The target is an antibiotic biosynthesis monooxygenase from Actinomycetes; the chain used here may be a single domain of it.

Target sequence: MSAKIIQYRTRREAAAENRRLVEAVLREAAQVADIQYAAFQQDDGVTFVHIVSQGSAQLTGLASFAEFQRDFDSRVEPGSRTTTTVDVLGLAVAPTPAAAPGA
Starting binder, a minibinder of 81 residues: SEEEEEELVEAAEDVIEFAEELLRKKGPGDPRLARKLRREIRILRAIKRKIKPYSTSEAGREELRDVFAEAREELEAIARA

Predicted complex (target, then binder):
């Protein structure tokens, strides 16, 4: 099973908007059981890393992911985007560890 | 561009049509495969409805091409099985 690691840098003035769009994707994707998707912003505030290890088609079908992709080139420094395909050795994620008080 | 958007729409339609043909040919008698194919068709149609925002960037267009190519490869493997 393979995963994609996507890395890019935004223009500094676009970083906040890009983060907002990514956070919207994460919220919507959390509602879809078959999606395994993680996103990171590095300390420089402008470098973003996305890892999609399962459900890339479902992710691509989300309204929030389409909005994230809208005008993507306008937010990103040209030539900064890389995509790396990797083998998935495994995923260690604890089920819902944080505070589900009613559950 | 409009031409690139139209090419992506056509690519989506081609993959969906292939999936629908496999559902007709291999779905009867294999309920698990039929559910998988119906789900994939639903996902691909959702993607097709969202091609316009993707088509605004090279990254978005590349994402769609990759998704459709991966779907076609999976469908071809199902066809051979």
């Amino acid at each position: 099973m393979s995963a994609k690691i996507i890395q890019y840098r935004t223009r500094r003035e676009a970083a906040a908007e890009n983060r907002r769009l990514v956070e919207a994707v994460l919220r919507e994707a959390a509602q879809v059981a078959d999606i395994q998707y993680a996103a990171f912003q590095q300390d420089d505030g402008v470098t973003f890393v996305h890892i999609v290890s399962q459900g890339s088609a479902q992710l691509t079908g989300l309204a929030s992911f389409a909005e994230f992709q809208r005008d993507f080139d306008s937010r990103v420094e040209p030539g900064s985007r890389t995509t790396t395909t990797v083998d998935v050795l495994g995923l260690a994620v604890a089920p819902t560890p944080a505070a589900a008080p009613g559950a | 561009s409009e031409e690139e958007e139209e090419e992506l729409v056509e690519a989506a339609e081609d993959v969906i049509e292939f999936a629908e043909e496999l559902l007709r040919k291999k779905g009867p008698g294999d309920p698990r495969l039929a559910r998988k194919l119906r789900r994939e068709i639903r996902i691909l149609r959702a993607i097709k409805r969202k091609i316009k925002p993707y088509s605004t960037s090279e990254a978005g267009r590349e994402e769609l091409r990759d998704v459709f190519a991966e779907a076609r490869e999976e469908l071809e493997a199902i066809a051979r099985a």

Structures and binding outcomes alike are computed: each mutant is judged from a predicted complex and how favorable its interface looks, and nothing here is measured.

The first mutant carries S to D at position 57 of the binder, in the loop between its second and third helices. In the starting design, S57 packs against F72 and D73 of the target. With this substitution, the predicted hold of the binder on the target loosens badly, and the starting design remains the current lead. The model no longer places the complex with any confidence, so no new contacts can be read. A likely reason is charge: aspartate brings a negative group towards the target's own acidic D73.

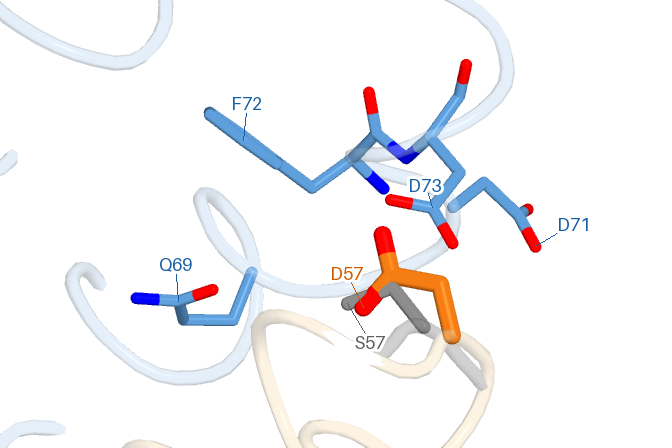
S57D laid onto the earlier design's pose, with the old binder side chain in gray, the new one in orange and target residues Q69, D71, F72 and D73 in blue. Throughout, dashed lines are the polar contacts of just the one model drawn; the text counts only contacts that most of the models share.

Next comes I to T at position 47, in the binder's second helix. I47 packs on A57 and T60 of the target. Against the target, the I47T mutant is predicted to perform far worse than the current lead, which stays as it was. Again the modelled pose is too uncertain to read contacts from. Threonine is smaller and more polar than isoleucine, so the loss of greasy packing probably matters here.

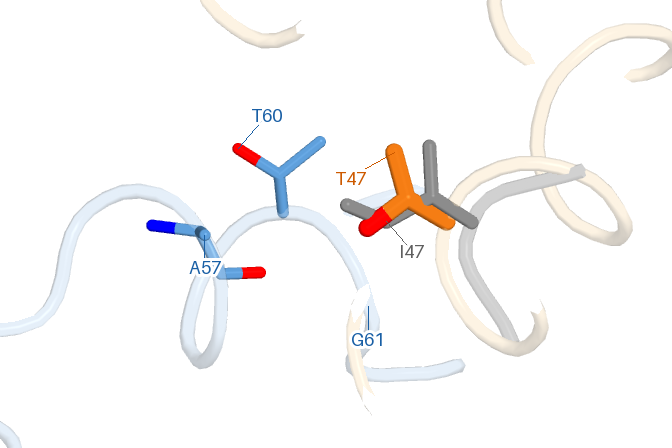
I47T laid onto the earlier design's pose, with target residues A57, T60 and G61.

The third mutant changes R to E at position 39, also in helix 2, where the arginine forms a salt bridge with the target's D34. The binder bearing this substitution is predicted to stick to the target about as well as the current lead, and it is not carried forward. E39 makes no steady contact with the target. Since the salt bridge disappears without a visible cost, it probably contributes little to the predicted binding.

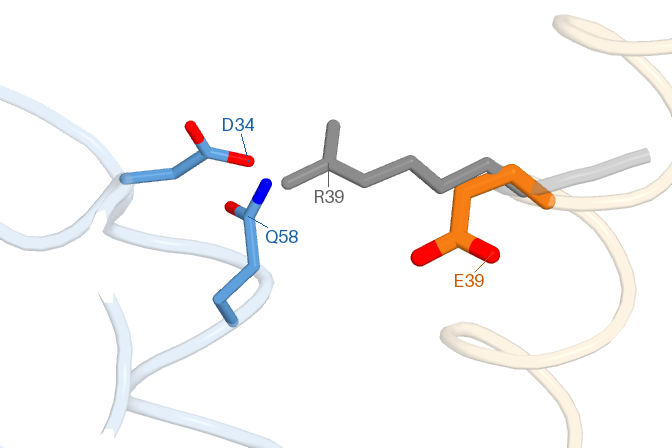
R39E, with target residues D34 and Q58.

Position 47 is tried again, this time with I to N. The residue being replaced is the same isoleucine, resting on the target's A57 and T60. The model says that I47N weakens the interface with the target, and the lead is unchanged. No dependable pose emerges for N47. As with threonine, a polar side chain probably makes a poor substitute for isoleucine's hydrophobic surface.

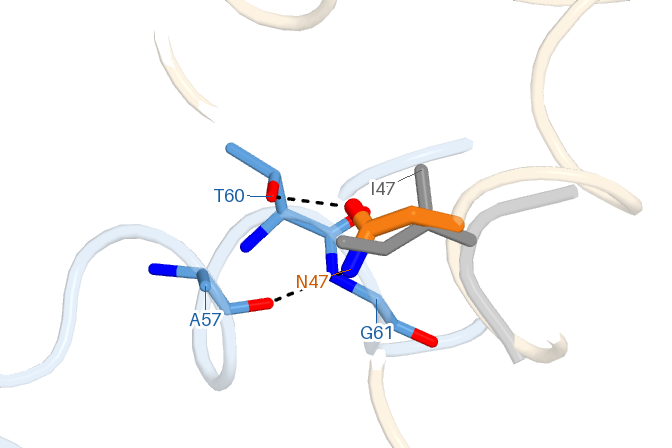
I47N, with target residues A57, T60 and G61.

Y to W at position 54 swaps one aromatic residue for another near the end of helix 2. Y54 packs on the target's T60, F65, A66 and Q69, and its side chain hydrogen-bonds to the backbone of T60. The predicted outcome of Y54W is a large loss of binding to the target, so the tyrosine stays. The model cannot settle on a pose for the mutant. Tryptophan keeps the aromatic character but is bulkier, and the extra size may not fit among so many neighbors.

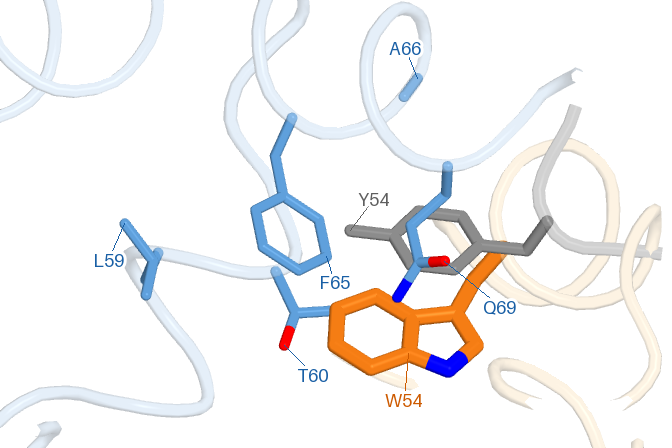
Y54W, with target residues L59, T60, F65, A66 and Q69.

At position 56, where helix 2 ends, the substitution is T to G. The side chain of T56 hydrogen-bonds to the backbone of the target's D71. With T56G, the computed hold of the binder on the target loosens, and the mutant is set aside. G56 does no more than graze R70. Glycine has no side chain with which to make the old hydrogen bond, which probably accounts for at least part of the loss.

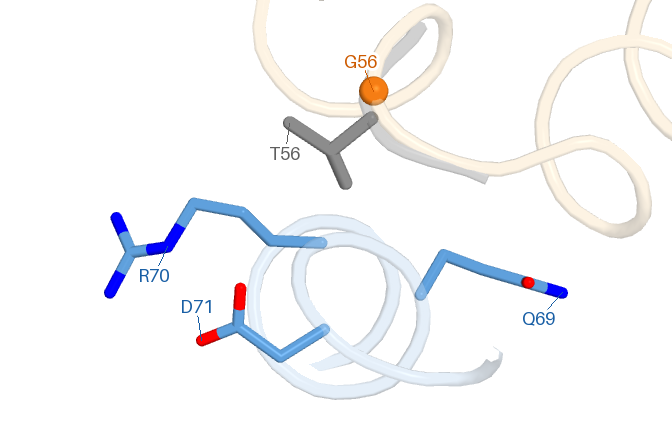
T56G, with target residues Q69, R70 and D71.

The next substitution, A to S at position 46, adds a single hydroxyl group in helix 2. A46 has only a marginal contact with the target's G61. Against the target, the A46S mutant is predicted to perform better than the current lead, so it becomes the new lead and S46 is carried forward. The serine side chain now hydrogen-bonds to the backbone of G61. That added polar contact, gained at little cost in size, is a plausible source of the improvement.

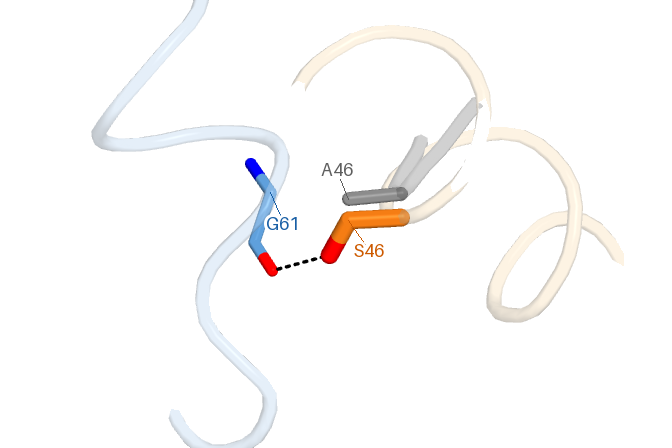
A46S, with target residue G61.

On this S46 background, A to D is tried at position 59, near the start of helix 3. A59 packs on F72 and R81 of the target. The binder bearing A59D is predicted to stick to the target far worse than the current lead, which is kept. D59 still packs on both residues and even gains a salt bridge with R81, but it also sits close to D73, another negative charge. That repulsion may outweigh the new salt bridge.

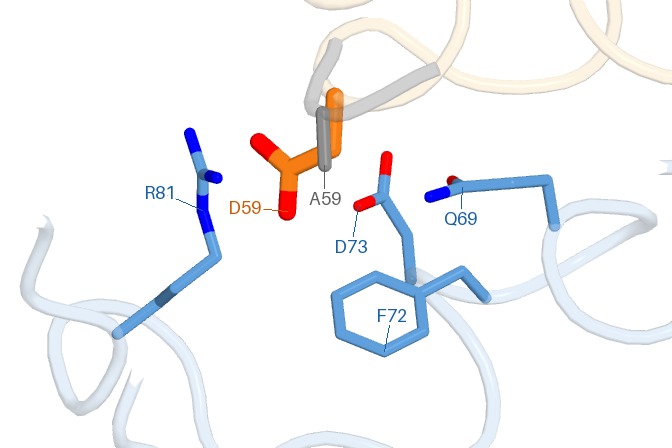
A59D, with target residues Q69, F72, D73 and R81.

I to E at position 47 puts a charged side chain where the isoleucine meets A57 and T60 of the target. The model says I47E weakens the interface severely, and I47 remains in the lead. The predicted pose is too unsure to interpret. Glutamate, like threonine and asparagine, lacks the hydrophobic surface that this contact seems to need.

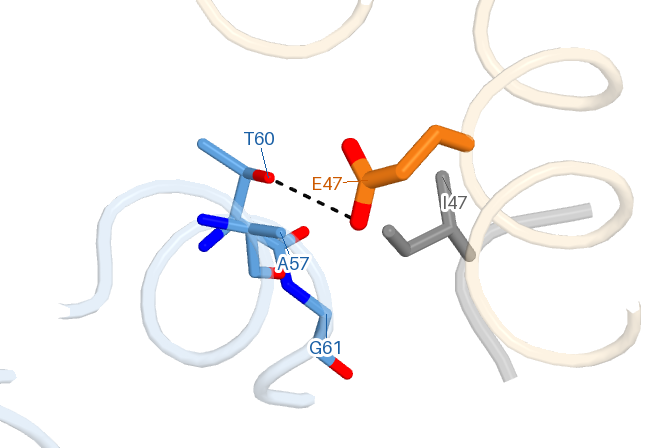
I47E, with target residues A57, T60 and G61.

K to Q at position 50 changes a helix 2 residue with many contacts. K50 packs on the target's G61, L62, A63 and A66, and its side chain hydrogen-bonds to the backbone of G61. The predicted outcome of K50Q is no real change in binding, and the lysine is retained. Q50 packs only on A63 and A66. Elsewhere on the binder, T56 gains packing on D71, while S46 loses its hydrogen bond to G61, D66 its salt bridge with K4, and V67 its packing on A57. These contacts, mostly losses, do not explain the level result.

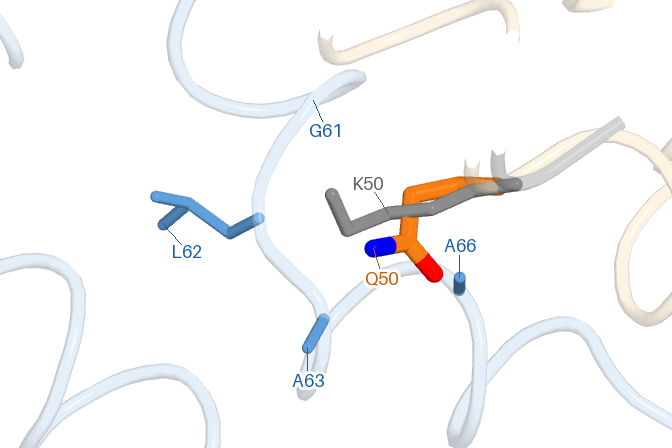
K50Q, with target residues G61, L62, A63 and A66.

S to D at position 57 returns, now in the lead that carries S46. In this background, S57 packs on the target's D73. With the substitution, the modelled hold of the binder on the target again loosens greatly, and S57 is kept. As before, there is no reliable pose, and repulsion between aspartate and the acidic D73 remains the simplest explanation.

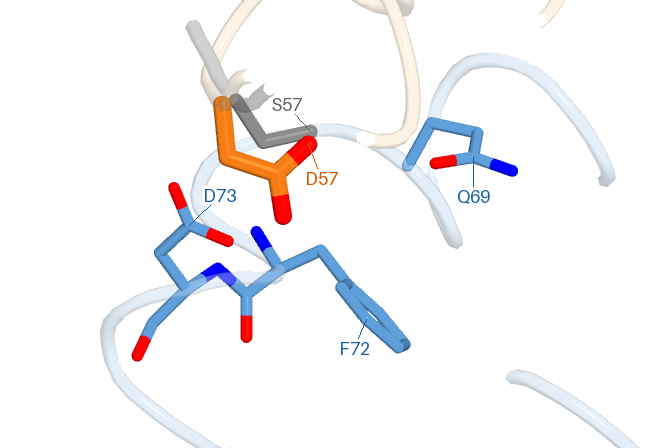
S57D laid onto the earlier design's pose, with target residues Q69, F72 and D73.

Position 50 is revisited with K to L, replacing the same lysine and its contacts with G61, L62, A63 and A66. Against the target, the K50L mutant is predicted to perform better than the current lead. It becomes the new lead, carrying S46 and L50. The leucine gives up lysine's hydrogen bond to G61 but packs on the same four residues. S57 gains a hydrogen bond to the backbone of Q69, while S46 loses its own to G61. An uncharged, greasy side chain probably suits this largely nonpolar patch.

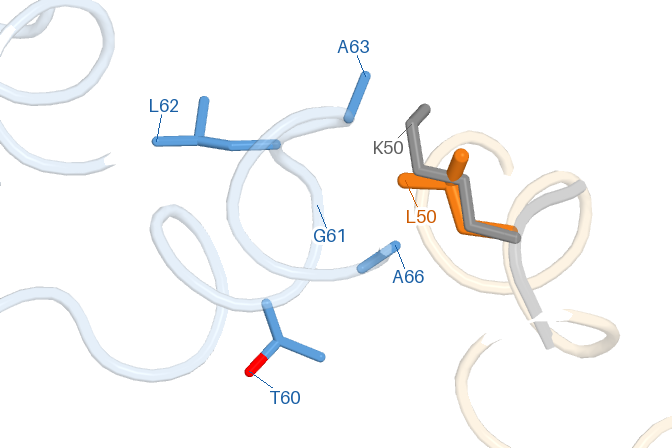
K50L, with target residues T60, G61, L62, A63 and A66.

E to R at position 6 reverses a charge in the binder's first helix, where the glutamate has no steady contact with the target. The binder bearing E6R is predicted to stick to the target about as well as the current lead, and E6 stays. R6 makes no steady contact either, so the position is probably too remote to matter much.

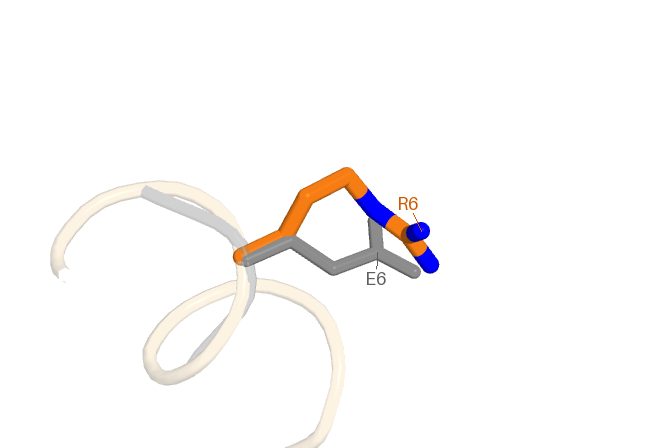
E6R, with no target residue close enough to be drawn.

I to N at position 47 is repeated in the lead with S46 and L50, where I47 still packs on A57 and T60. The model says this substitution weakens the interface with the target heavily, and the lead does not change. This time N47 can be placed: its side chain hydrogen-bonds to T60 and to the backbones of A57 and G61, and it packs on T60. Meanwhile P53 loses its packing on R70, and S57 its packing on F72. The new polar contacts apparently cannot replace isoleucine's hydrophobic packing.

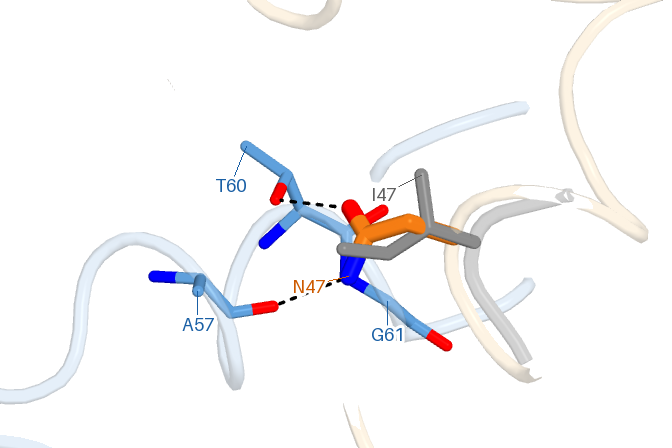
I47N, with target residues A57, T60 and G61.

At position 70, in helix 3, the substitution is E to R. E70 forms a salt bridge with the target's K4. The predicted outcome of E70R is a large loss of binding to the target, and the glutamate is kept. R70 of the binder hydrogen-bonds to S56 but lies close to K4, so an attraction has become a repulsion, which probably explains the damage.

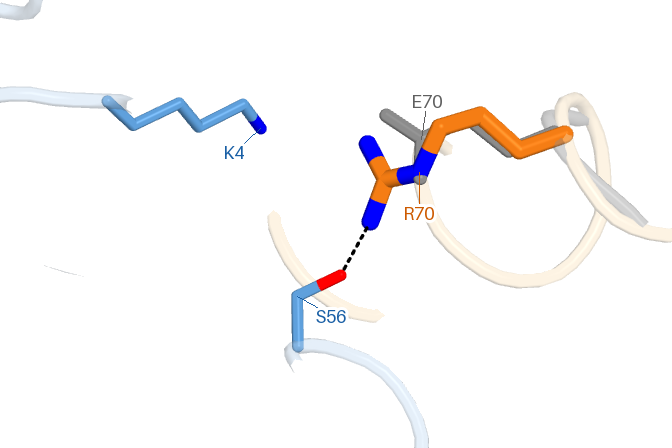
E70R, with target residues K4 and S56.

E to Q at position 63, also in helix 3, removes a charge while nearly preserving the side chain's size. In the current lead, E63 only brushes F65 and Q69 of the target. With E63Q, the predicted hold of the binder on the target tightens, and Q63 joins S46 and L50 in the new lead. The glutamine hydrogen-bonds to S56 and T60 and packs on F65, although S57 loses its packing on D73. A neutral, polar side chain seems well matched to these two hydroxyl-bearing residues.

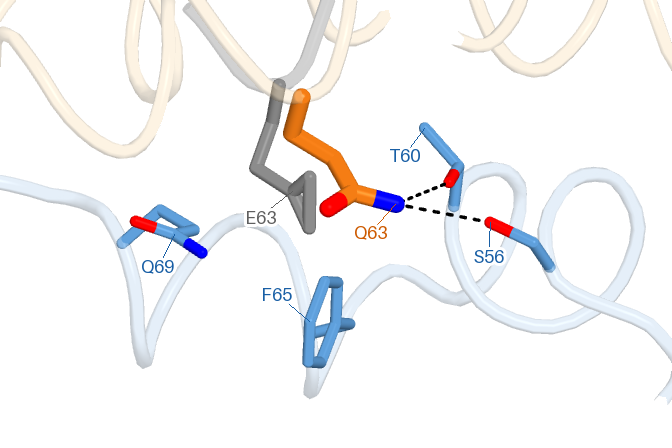
E63Q, with target residues S56, T60, F65 and Q69.

The last mutant has E to R at position 21, in helix 1, another glutamate without a steady target contact. Against the target, E21R is predicted to perform on par with the current lead, and it is not carried forward. R21 finds no steady contact, so, as at position 6, the charge is probably too far away to matter much.

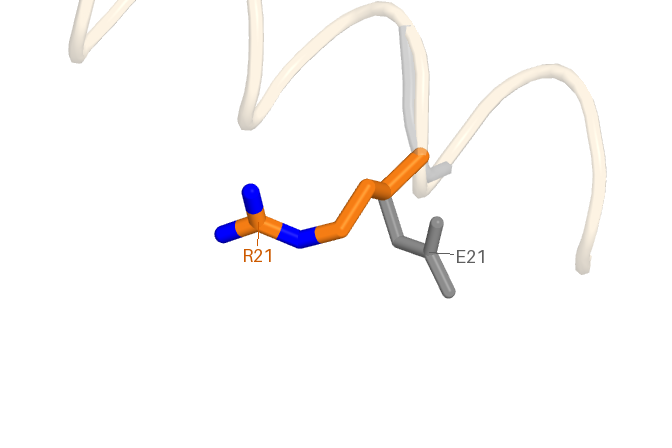
E21R, with no target residue close enough to be drawn.

The overall best is therefore the lead with A46S, K50L and E63Q, predicted to bind far better than the starting design.

Final binder: SEEEEEELVEAAEDVIEFAEELLRKKGPGDPRLARKLRREIRILRSIKRLIKPYSTSEAGREQLRDVFAEAREELEAIARA

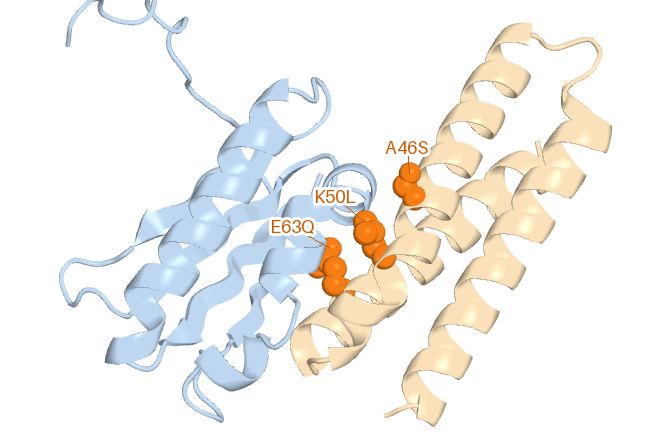
The whole final complex, with the target in pale blue, the binder in pale orange and the side chains that differ from the start shown as orange spheres.

The predictions favor a binder whose second helix offers this target a hydrophobic face. I47 is its most tested point: threonine, asparagine and glutamate all fare worse there, even when asparagine forms hydrogen bonds. Position 50 favors leucine, with glutamine and lysine about level behind it. Y54 is best kept as tyrosine rather than the bulkier tryptophan, and T56 as a residue whose side chain can reach the backbone of D71. Serine at position 46 is favored over alanine, but its hydrogen bond to G61 is absent from the final model, so the reason for its benefit remains uncertain.

Around the target's D73, positions 57 and 59 call for small, uncharged side chains; aspartate is predicted to be costly at both. In helix 3, glutamine suits position 63, beside S56 and T60, while position 70 should stay acidic rather than turn basic near K4. E62 and D66 form salt bridges with R81 and K4 in the final model, but neither was varied, so their importance is untested. The bridge from R39 to D34 looks dispensable, and charge reversals at positions 6 and 21, away from the interface, are predicted to change little.